Antibody edits against nitrite reductase small subunit NirD

The target is NirD from Actinomycetes: MSSTVVCRLDQLTPNLGAAALLENDRQIALFRLQSGESETVYAVDNVDPYTGVGVLSRGIVGEHDGRPVVASPLLKQKFYLDTGESLQGDEKSLATYTVGIDDGNVVISE

The starting antibody Fv, numbered sequentially along each chain: VH: QITLKESGPTLVKPTQTLTLTCTVSGFSFPFDGDHWIRQPPGKALEWLGVIGLLDAKKYNAAFMSRLTITKDNSKNQVVLTMNNMDPVDTATYYCARDGEFSDALAYWGQGTLVTVSS VL: DIQMTQSPSSLSASVGDRVTITCKASQDVRFFLAWYQQKPGKAPKLLIYDATNRQTGVPDRFSGSGYGTDFTFTISSLQPEDIATYFCQQGVSFPYTFGQGTKLEIK

Structure prediction before any mutation:
Amino acid sequence: MSSTVVCRLDQLTPNLGAAALLENDRQIALFRLQSGESETVYAVDNVDPYTGVGVLSRGIVGEHDGRPVVASPLLKQKFYLDTGESLQGDEKSLATYTVGIDDGNVVISE
Amino acid sequence: QITLKESGPTLVKPTQTLTLTCTVSGFSFPFDGDHWIRQPPGKALEWLGVIGLLDAKKYNAAFMSRLTITKDNSKNQVVLTMNNMDPVDTATYYCARDGEFSDALAYWGQGTLVTVSS
Amino acid sequence: DIQMTQSPSSLSASVGDRVTITCKASQDVRFFLAWYQQKPGKAPKLLIYDATNRQTGVPDRFSGSGYGTDFTFTISSLQPEDIATYFCQQGVSFPYTFGQGTKLEIK
Repeated sequence: MSSTVVCRLDQLTPNLGAAALLENDRQIALFRLQSGESETVYAVDNVDPYTGVGVLSRGIVGEHDGRPVVASPLLKQKFYLDTGESLQGDEKSLATYTVGIDDGNVVISE
Repeated sequence: QITLKESGPTLVKPTQTLTLTCTVSGFSFPFDGDHWIRQPPGKALEWLGVIGLLDAKKYNAAFMSRLTITKDNSKNQVVLTMNNMDPVDTATYYCARDGEFSDALAYWGQGTLVTVSS
Repeated sequence: DIQMTQSPSSLSASVGDRVTITCKASQDVRFFLAWYQQKPGKAPKLLIYDATNRQTGVPDRFSGSGYGTDFTFTISSLQPEDIATYFCQQGVSFPYTFGQGTKLEIK
């Protein structure tokens, strides 16, 4: 299993995004989201595929059909955080990353 | 409450450049996009373009060769510049702002009628 | 560009009537559909966003439904102050486009 520790879980502010840089200079956006008693950390590309600017960690988190969504702060293009799929239904999408929590560490698996 | 108000000339001669200013006052979220829309007399609304955070922009292709949208955050102003005006460009011009998470245009200025004639 | 076509173009109804206006998109706009009210000489006012959600402060007699290409706007019990032109707008892709409007009059 190839995995990378990117931060500690308590460094993530609930319901806000945070940017991280992987070893290959790939920018990712992390979202620690709570739904009732459930908590999930999502990891997606930080780069907005419509503009090429790394801003998704600063996006607005919302919800559609019970699924978490991030809106880019630039022109409000929207993506599902679980799949990276664009809500507009075009081919622009975010890569997603598998996230685990290991002894309080946020771990990205490839 | 957010308020938008368009200002600028009401009469423009053909070939001249139109400059309209939208002044935004009251509380607003930094991620709201600022749009320009026009309505020719008796016709449907036409979307002209949007400017968002970090000067991200999108223009309607039908107008993009003569259209510029800029903003000055220090003055809370959004400026429309439209070159080479023609009588068919006679319309009421609106500035509008979308909502925090929505693509709908939640806030509109009162509009300003611009007449293009000799 | 996505064309938005409304039906009917004009409509007369009595106070208390249920009024229905439809909007058809030339392409799939998913839920990115808004409805506006425009009174003569005034700016448009947003009533419905995301096809079904009422904007804050909008009376509950106004509603929207639909997904994809076919959308419906309803006034459940028409009031005298509802005289206006109503139009739809798609927000799925730029340029945003608007329906031609439906002029609503009271008998």

All structures and effects on binding described here come from computation rather than experiment.

1. What does VH Phe31Thr + VH Gly33Leu do to the starting design? Predicted affinity rises, and this candidate becomes the current lead. VH Thr31 rests against target Ile60 and Pro73, as the phenylalanine does. VH Gly33 only grazes target Lys76, whereas leucine lies against both Leu75 and Lys76. That added nonpolar contact may explain the gain, though neither edit is tested alone.

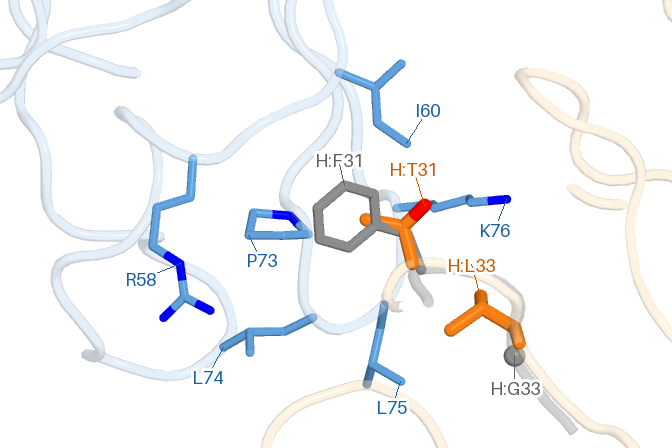
VH Phe31Thr + VH Gly33Leu, with old side chains gray, new ones orange, and target Arg58, Ile60 and Pro73 to Lys76 blue. In every panel, a dashed line is a polar contact in that particular model; only those that persist from model to model count as bonds in the text.

2. How does VH Leu53Ile + VH Glu100Asp + VH Phe101Leu fare? It roughly matches the current lead in silico and is not kept. VH Ile53 adds target Leu74 to its contact with Pro73, while VH Leu101 loses the ring's reach to target Val69, Ala71 and Lys78. Backbone hydrogen bonds from VH 100 and 101 survive, and the gain and loss may offset each other.

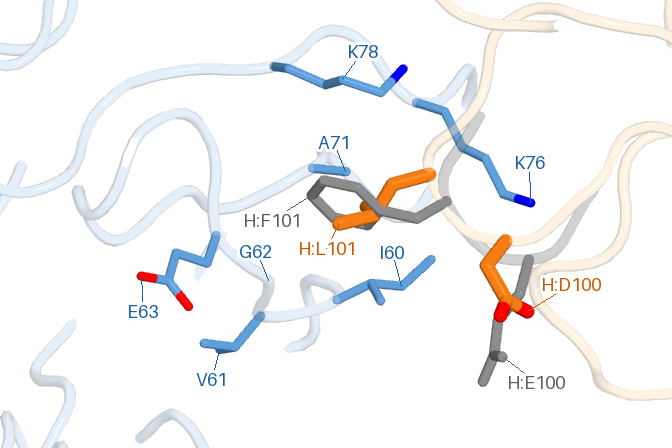
VH Phe101Leu + VH Glu100Asp near target Ile60, Gly62, Ala71, Lys76 and Lys78.

3. What about VH Gly99Lys alone? Predicted affinity holds about steady, and the current lead stays. Either residue hydrogen-bonds to target Lys76 through its backbone, and the new side chain finds no partner.

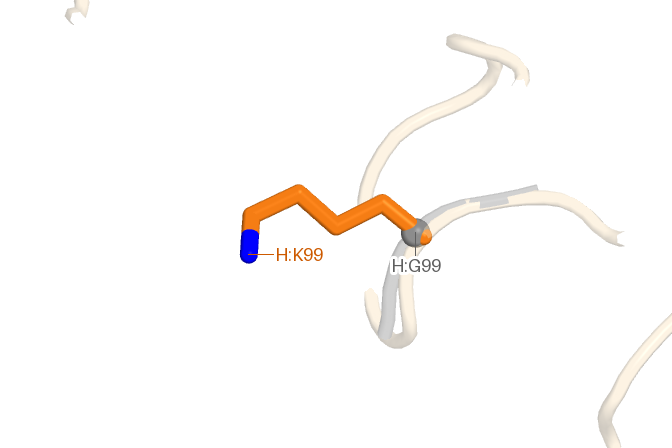
VH Gly99Lys, with no target residue close enough to draw.

4. What follows from VH Leu53Tyr + VH Glu100Gly + VL Asn53Lys? The candidate is about as likely to bind, by the model, and is set aside. VH Tyr53 keeps target Pro73, reaches Leu74 and hydrogen-bonds to Arg58. VH Gly100 preserves its backbone bond to target Lys76, but VH Gly99 loses its own. VL 53 makes no lasting contact in either form.

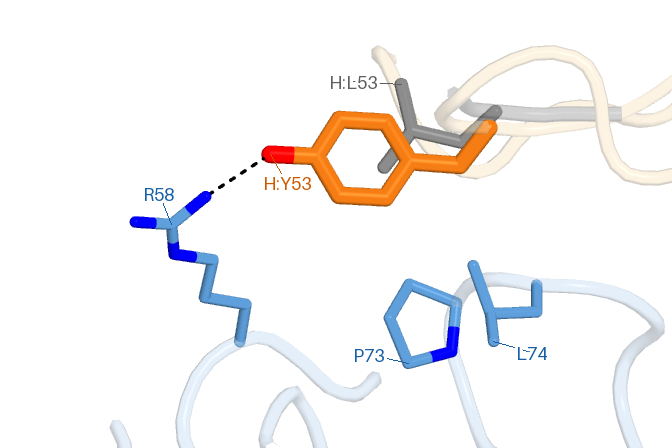
VH Leu53Tyr beside target Arg58, Pro73 and Leu74.

5. How does VH Gly99Lys + VH Asp103Thr compare with the current lead? It underperforms in silico. The salt bridge from VH Asp103 to target Lys78 disappears, threonine finds no replacement contact, and VH 99 loses its backbone bond to target Lys76. Since VH Gly99Lys alone is neutral, the cost in this setting seems to come from giving up the bridge for nothing in return.

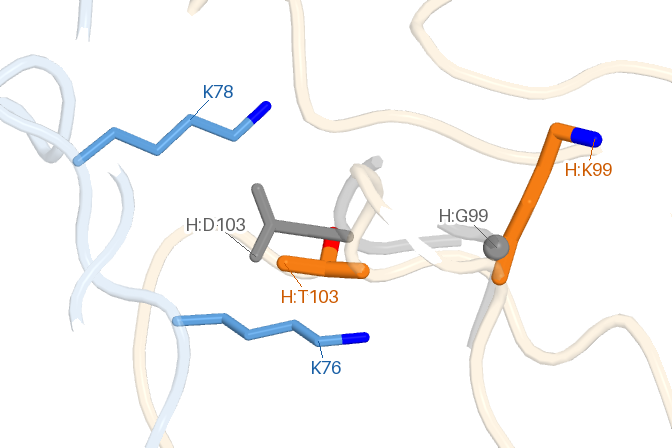
VH Gly99Lys + VH Asp103Thr with target Lys76 and Lys78.

6. What is the effect of VH Leu54Met + VH Glu100Ile + VL Phe31Leu? Predicted binding hardly changes, so none is retained. The new residues keep their predecessors' contacts with target Leu74, Lys76 and His64, respectively. Elsewhere, VL Val92 gains a backbone hydrogen bond to target Gln88, while VL Arg30 and VL Phe32 slip off that glutamine.

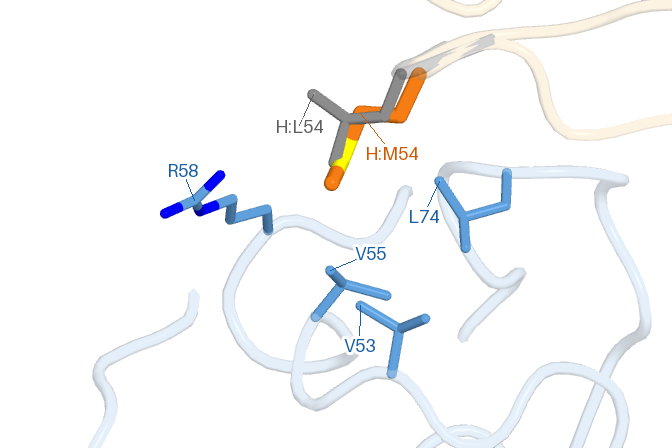
VH Leu54Met near target Val53, Val55, Arg58 and Leu74.

7. Where does VH Gly99Lys + VH Glu100Gly land? About level in silico with the current lead, which stays. VH 99 loses its backbone bond to target Lys76, VH Ser102 gains one, and VH 100 keeps its own. The loop apparently trades one hold on the lysine for another. VL Arg30 also leaves target Gly89.

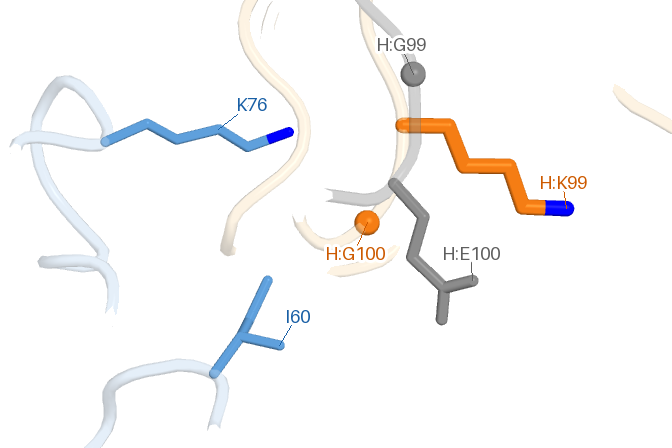
VH Gly99Lys + VH Glu100Gly with target Ile60 and Lys76.

8. What happens with VH Lys57Met + VH Asp103Tyr + VL Val92Thr? Predicted affinity falls sharply. VH Tyr103 exchanges the salt bridge for contact with target Lys76, Lys78 and Gln88, including new hydrogen bonds. VL 92 switches from resting on target Gln88 to bonding with its backbone, and VH 57 remains marginal. The bulky tyrosine may fit poorly, but the contacts do not explain so large a loss.

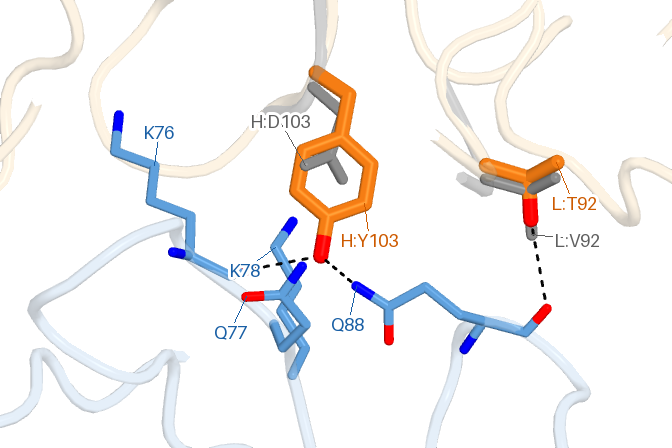
VH Asp103Tyr + VL Val92Thr among target Lys76, Gln77, Lys78 and Gln88.

9. How does the complex respond to VH Gly99Glu + VL Phe31Val? The pair is predicted to destabilize it. VH Glu99 loses glycine's backbone bond to target Lys76 and forms no salt bridge despite its charge. VL Val31 still meets target His64, but neighboring VL Arg30 lets go of target Leu87, Gln88 and Gly89. Either disturbance could be responsible.

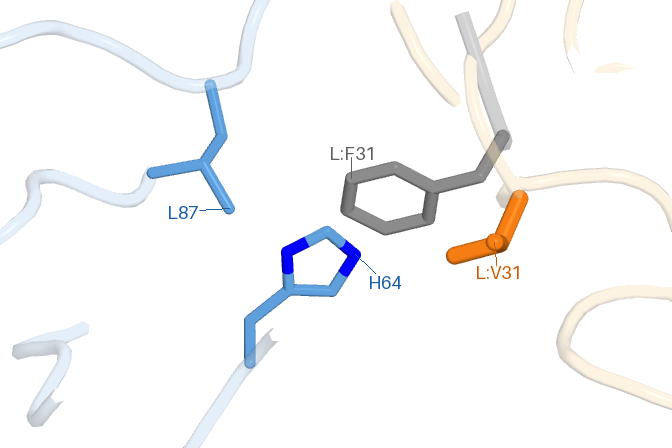
VL Phe31Val beside target His64 and Leu87.

10. What comes of VH Phe101Lys + VL Phe32Leu? This candidate is less likely to bind, by the model. VH Phe101 covers target Ile60, Gly62, Val69, Ala71 and Lys78, whereas lysine holds none of them, plausibly because the patch is mostly nonpolar. Backbone bonds from VH 100 and 101 vanish too. VL Leu32 only brushes target Leu87 and Gln88, where the ring sits closely, so both edits may contribute.

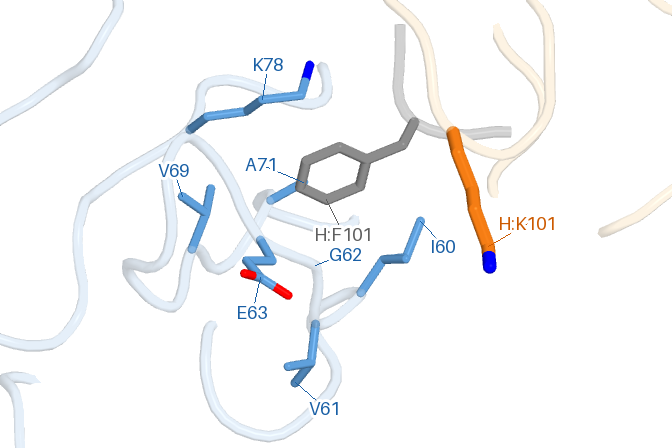
VH Phe101Lys near target Ile60, Gly62, Val69, Ala71 and Lys78.

11. What does VH Gly99Lys + VH Glu100Gly + VL Gly91Asp do? It is predicted to boost binding, and all three edits enter the current lead. As in candidate 7, a backbone bond to target Lys76 passes from VH 99 to VH Ser102. That comparison isolates VL Gly91Asp as the difference, yet VL 91 has no persistent target contact before or after. Longer-range attraction to the target's lysines is possible, but the contacts leave the gain unexplained.

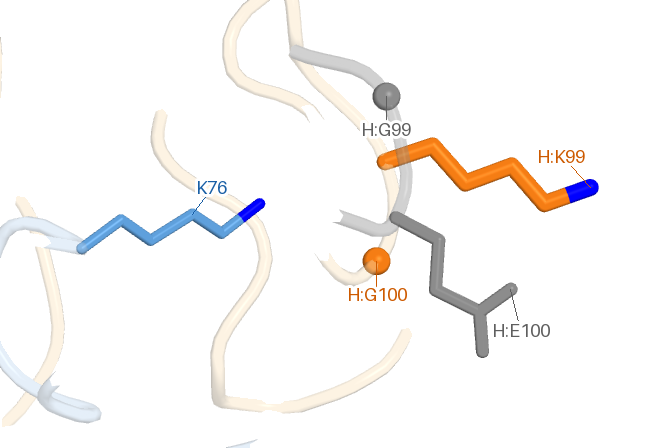
VH Gly99Lys + VH Glu100Gly with target Lys76.

12. How does VH Asp103Thr fare on this background? It outperforms the current lead in silico and is carried forward. The salt bridge to target Lys78 goes, but threonine now settles against target Lys76, and VL Arg30 regains target Gly89. In candidate 5 the same threonine has no partner, which suggests that its value depends on the surrounding loop residues.

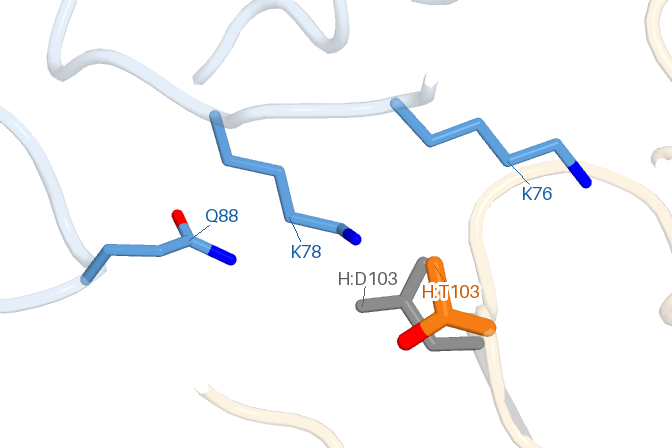
VH Asp103Thr near target Lys76, Lys78 and Gln88.

13. What results from VH Leu54Phe + VH Phe101Glu + VL Phe31Asn? The set is predicted to diminish binding greatly. VH Glu101 keeps only target Ile60 and the backbone bond to Lys78, again suggesting that charge suits this patch poorly. VL Asn31 swaps the ring's contact with target His64 and Leu87 for a hydrogen bond to His64, while VH 54 stays on target Leu74. A new salt bridge from VL Arg30 to target Glu85 evidently fails to compensate.

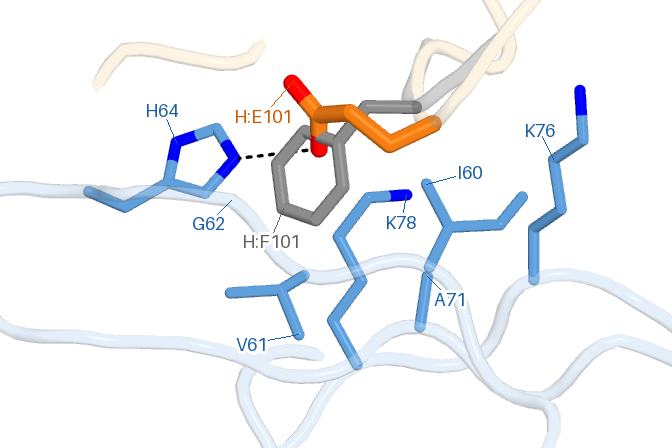
VH Phe101Glu among target Ile60, Val61, Gly62, Ala71 and Lys78.

14. What about VH Ser102Ile? Predicted affinity is essentially unchanged, and serine stays. Isoleucine gives up the backbone bond to target Lys76 and merely skims Lys76 and Lys78, so that bond appears dispensable here.

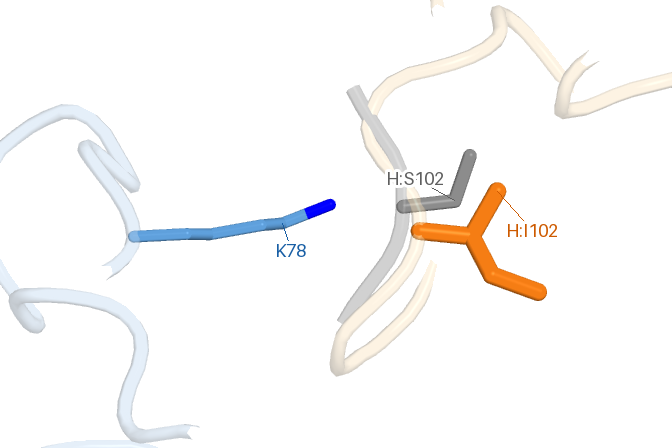
VH Ser102Ile beside target Lys78.

15. How does VL Phe32Tyr compare? The candidate is less likely to bind, by the model. Tyrosine keeps the ring against target Leu87 and Gln88 and adds a hydrogen bond to Gln88. These contacts do not account for the decline, although stripping water from the hydroxyl might cost more than the bond returns.

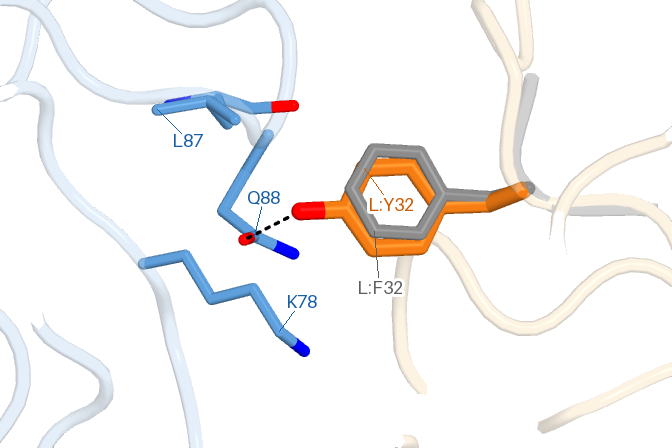
VL Phe32Tyr with target Lys78, Leu87 and Gln88.

16. What is the effect of VH Leu54Val? Predicted affinity falls. Both side chains touch target Leu74, so no partner is lost outright. The shorter valine, branched close to the backbone, may fit less snugly than leucine or the methionine of candidate 6.

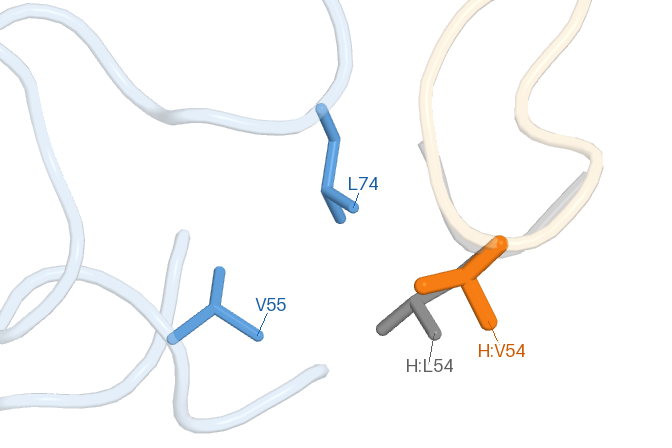
VH Leu54Val near target Val55 and Leu74.

17. What happens with VH Val50Phe + VL Phe31Leu? The pair is predicted to destabilize the complex severely. VH Phe50 presses on target Leu75, which valine scarcely reaches, but VH Leu33 and VH Ala56 lose that leucine and VH Leu53 loses target Pro73. VL Leu31 keeps target His64 but not Leu87. Crowding by the new ring is plausible, though neither edit is isolated.

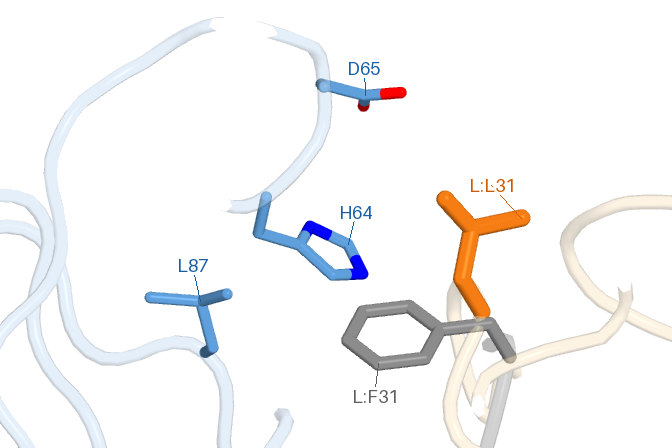
VL Phe31Leu beside target His64, Asp65 and Leu87.

The best design overall is candidate 12, which far outperforms the start in silico. It carries VH Phe31Thr + VH Gly33Leu + VH Gly99Lys + VH Glu100Gly + VH Asp103Thr + VL Gly91Asp, and its interface is modelled with confidence.

Its sequence: VH: QITLKESGPTLVKPTQTLTLTCTVSGFSFPTDLDHWIRQPPGKALEWLGVIGLLDAKKYNAAFMSRLTITKDNSKNQVVLTMNNMDPVDTATYYCARDKGFSTALAYWGQGTLVTVSS VL: DIQMTQSPSSLSASVGDRVTITCKASQDVRFFLAWYQQKPGKAPKLLIYDATNRQTGVPDRFSGSGYGTDFTFTISSLQPEDIATYFCQQDVSFPYTFGQGTKLEIK

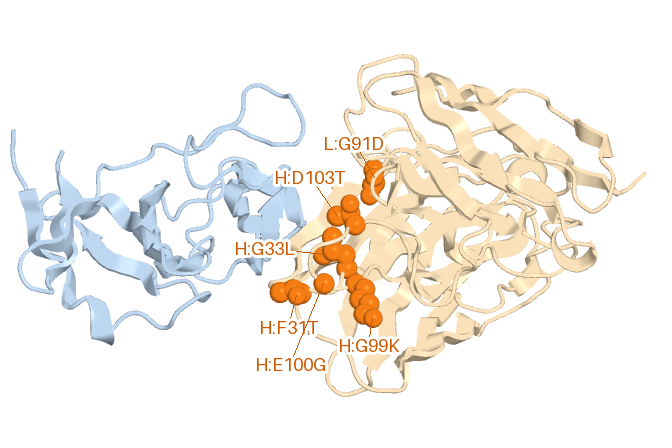
The final complex, with the target pale blue, the binder pale orange and side chains that differ from the start as orange spheres.

The predictions favor a binder that covers NirD's nonpolar patches and surrounds its Lys76. VH 101 calls for a hydrophobic side chain, with phenylalanine spanning the target strands that carry Ile60, Val69 and Ala71. The target's Pro73 to Leu75 loop suits leucines at VH 33, 53 and 54, flanked by VH Thr31, VH Ala56 and VL Phe94. Target Lys76 takes a salt bridge from VH Asp98 and a backbone bond from VH 100, where the side chain can vary. Phenylalanines at VL 31 and 32 cover target His64, Leu87 and Gln88.

Aspartate is favored at VL 91, and threonine at VH 103 once VL Asp91, VH Lys99 and VH Gly100 are present. The predictions disfavor valine at VH 54 and tyrosine at VL 32. Combined edits also argue, less certainly, against charge at VH 101 and bulky rings at VH 50 or VH 103. An extra hydrogen bond is, by itself, no assurance of better predicted binding.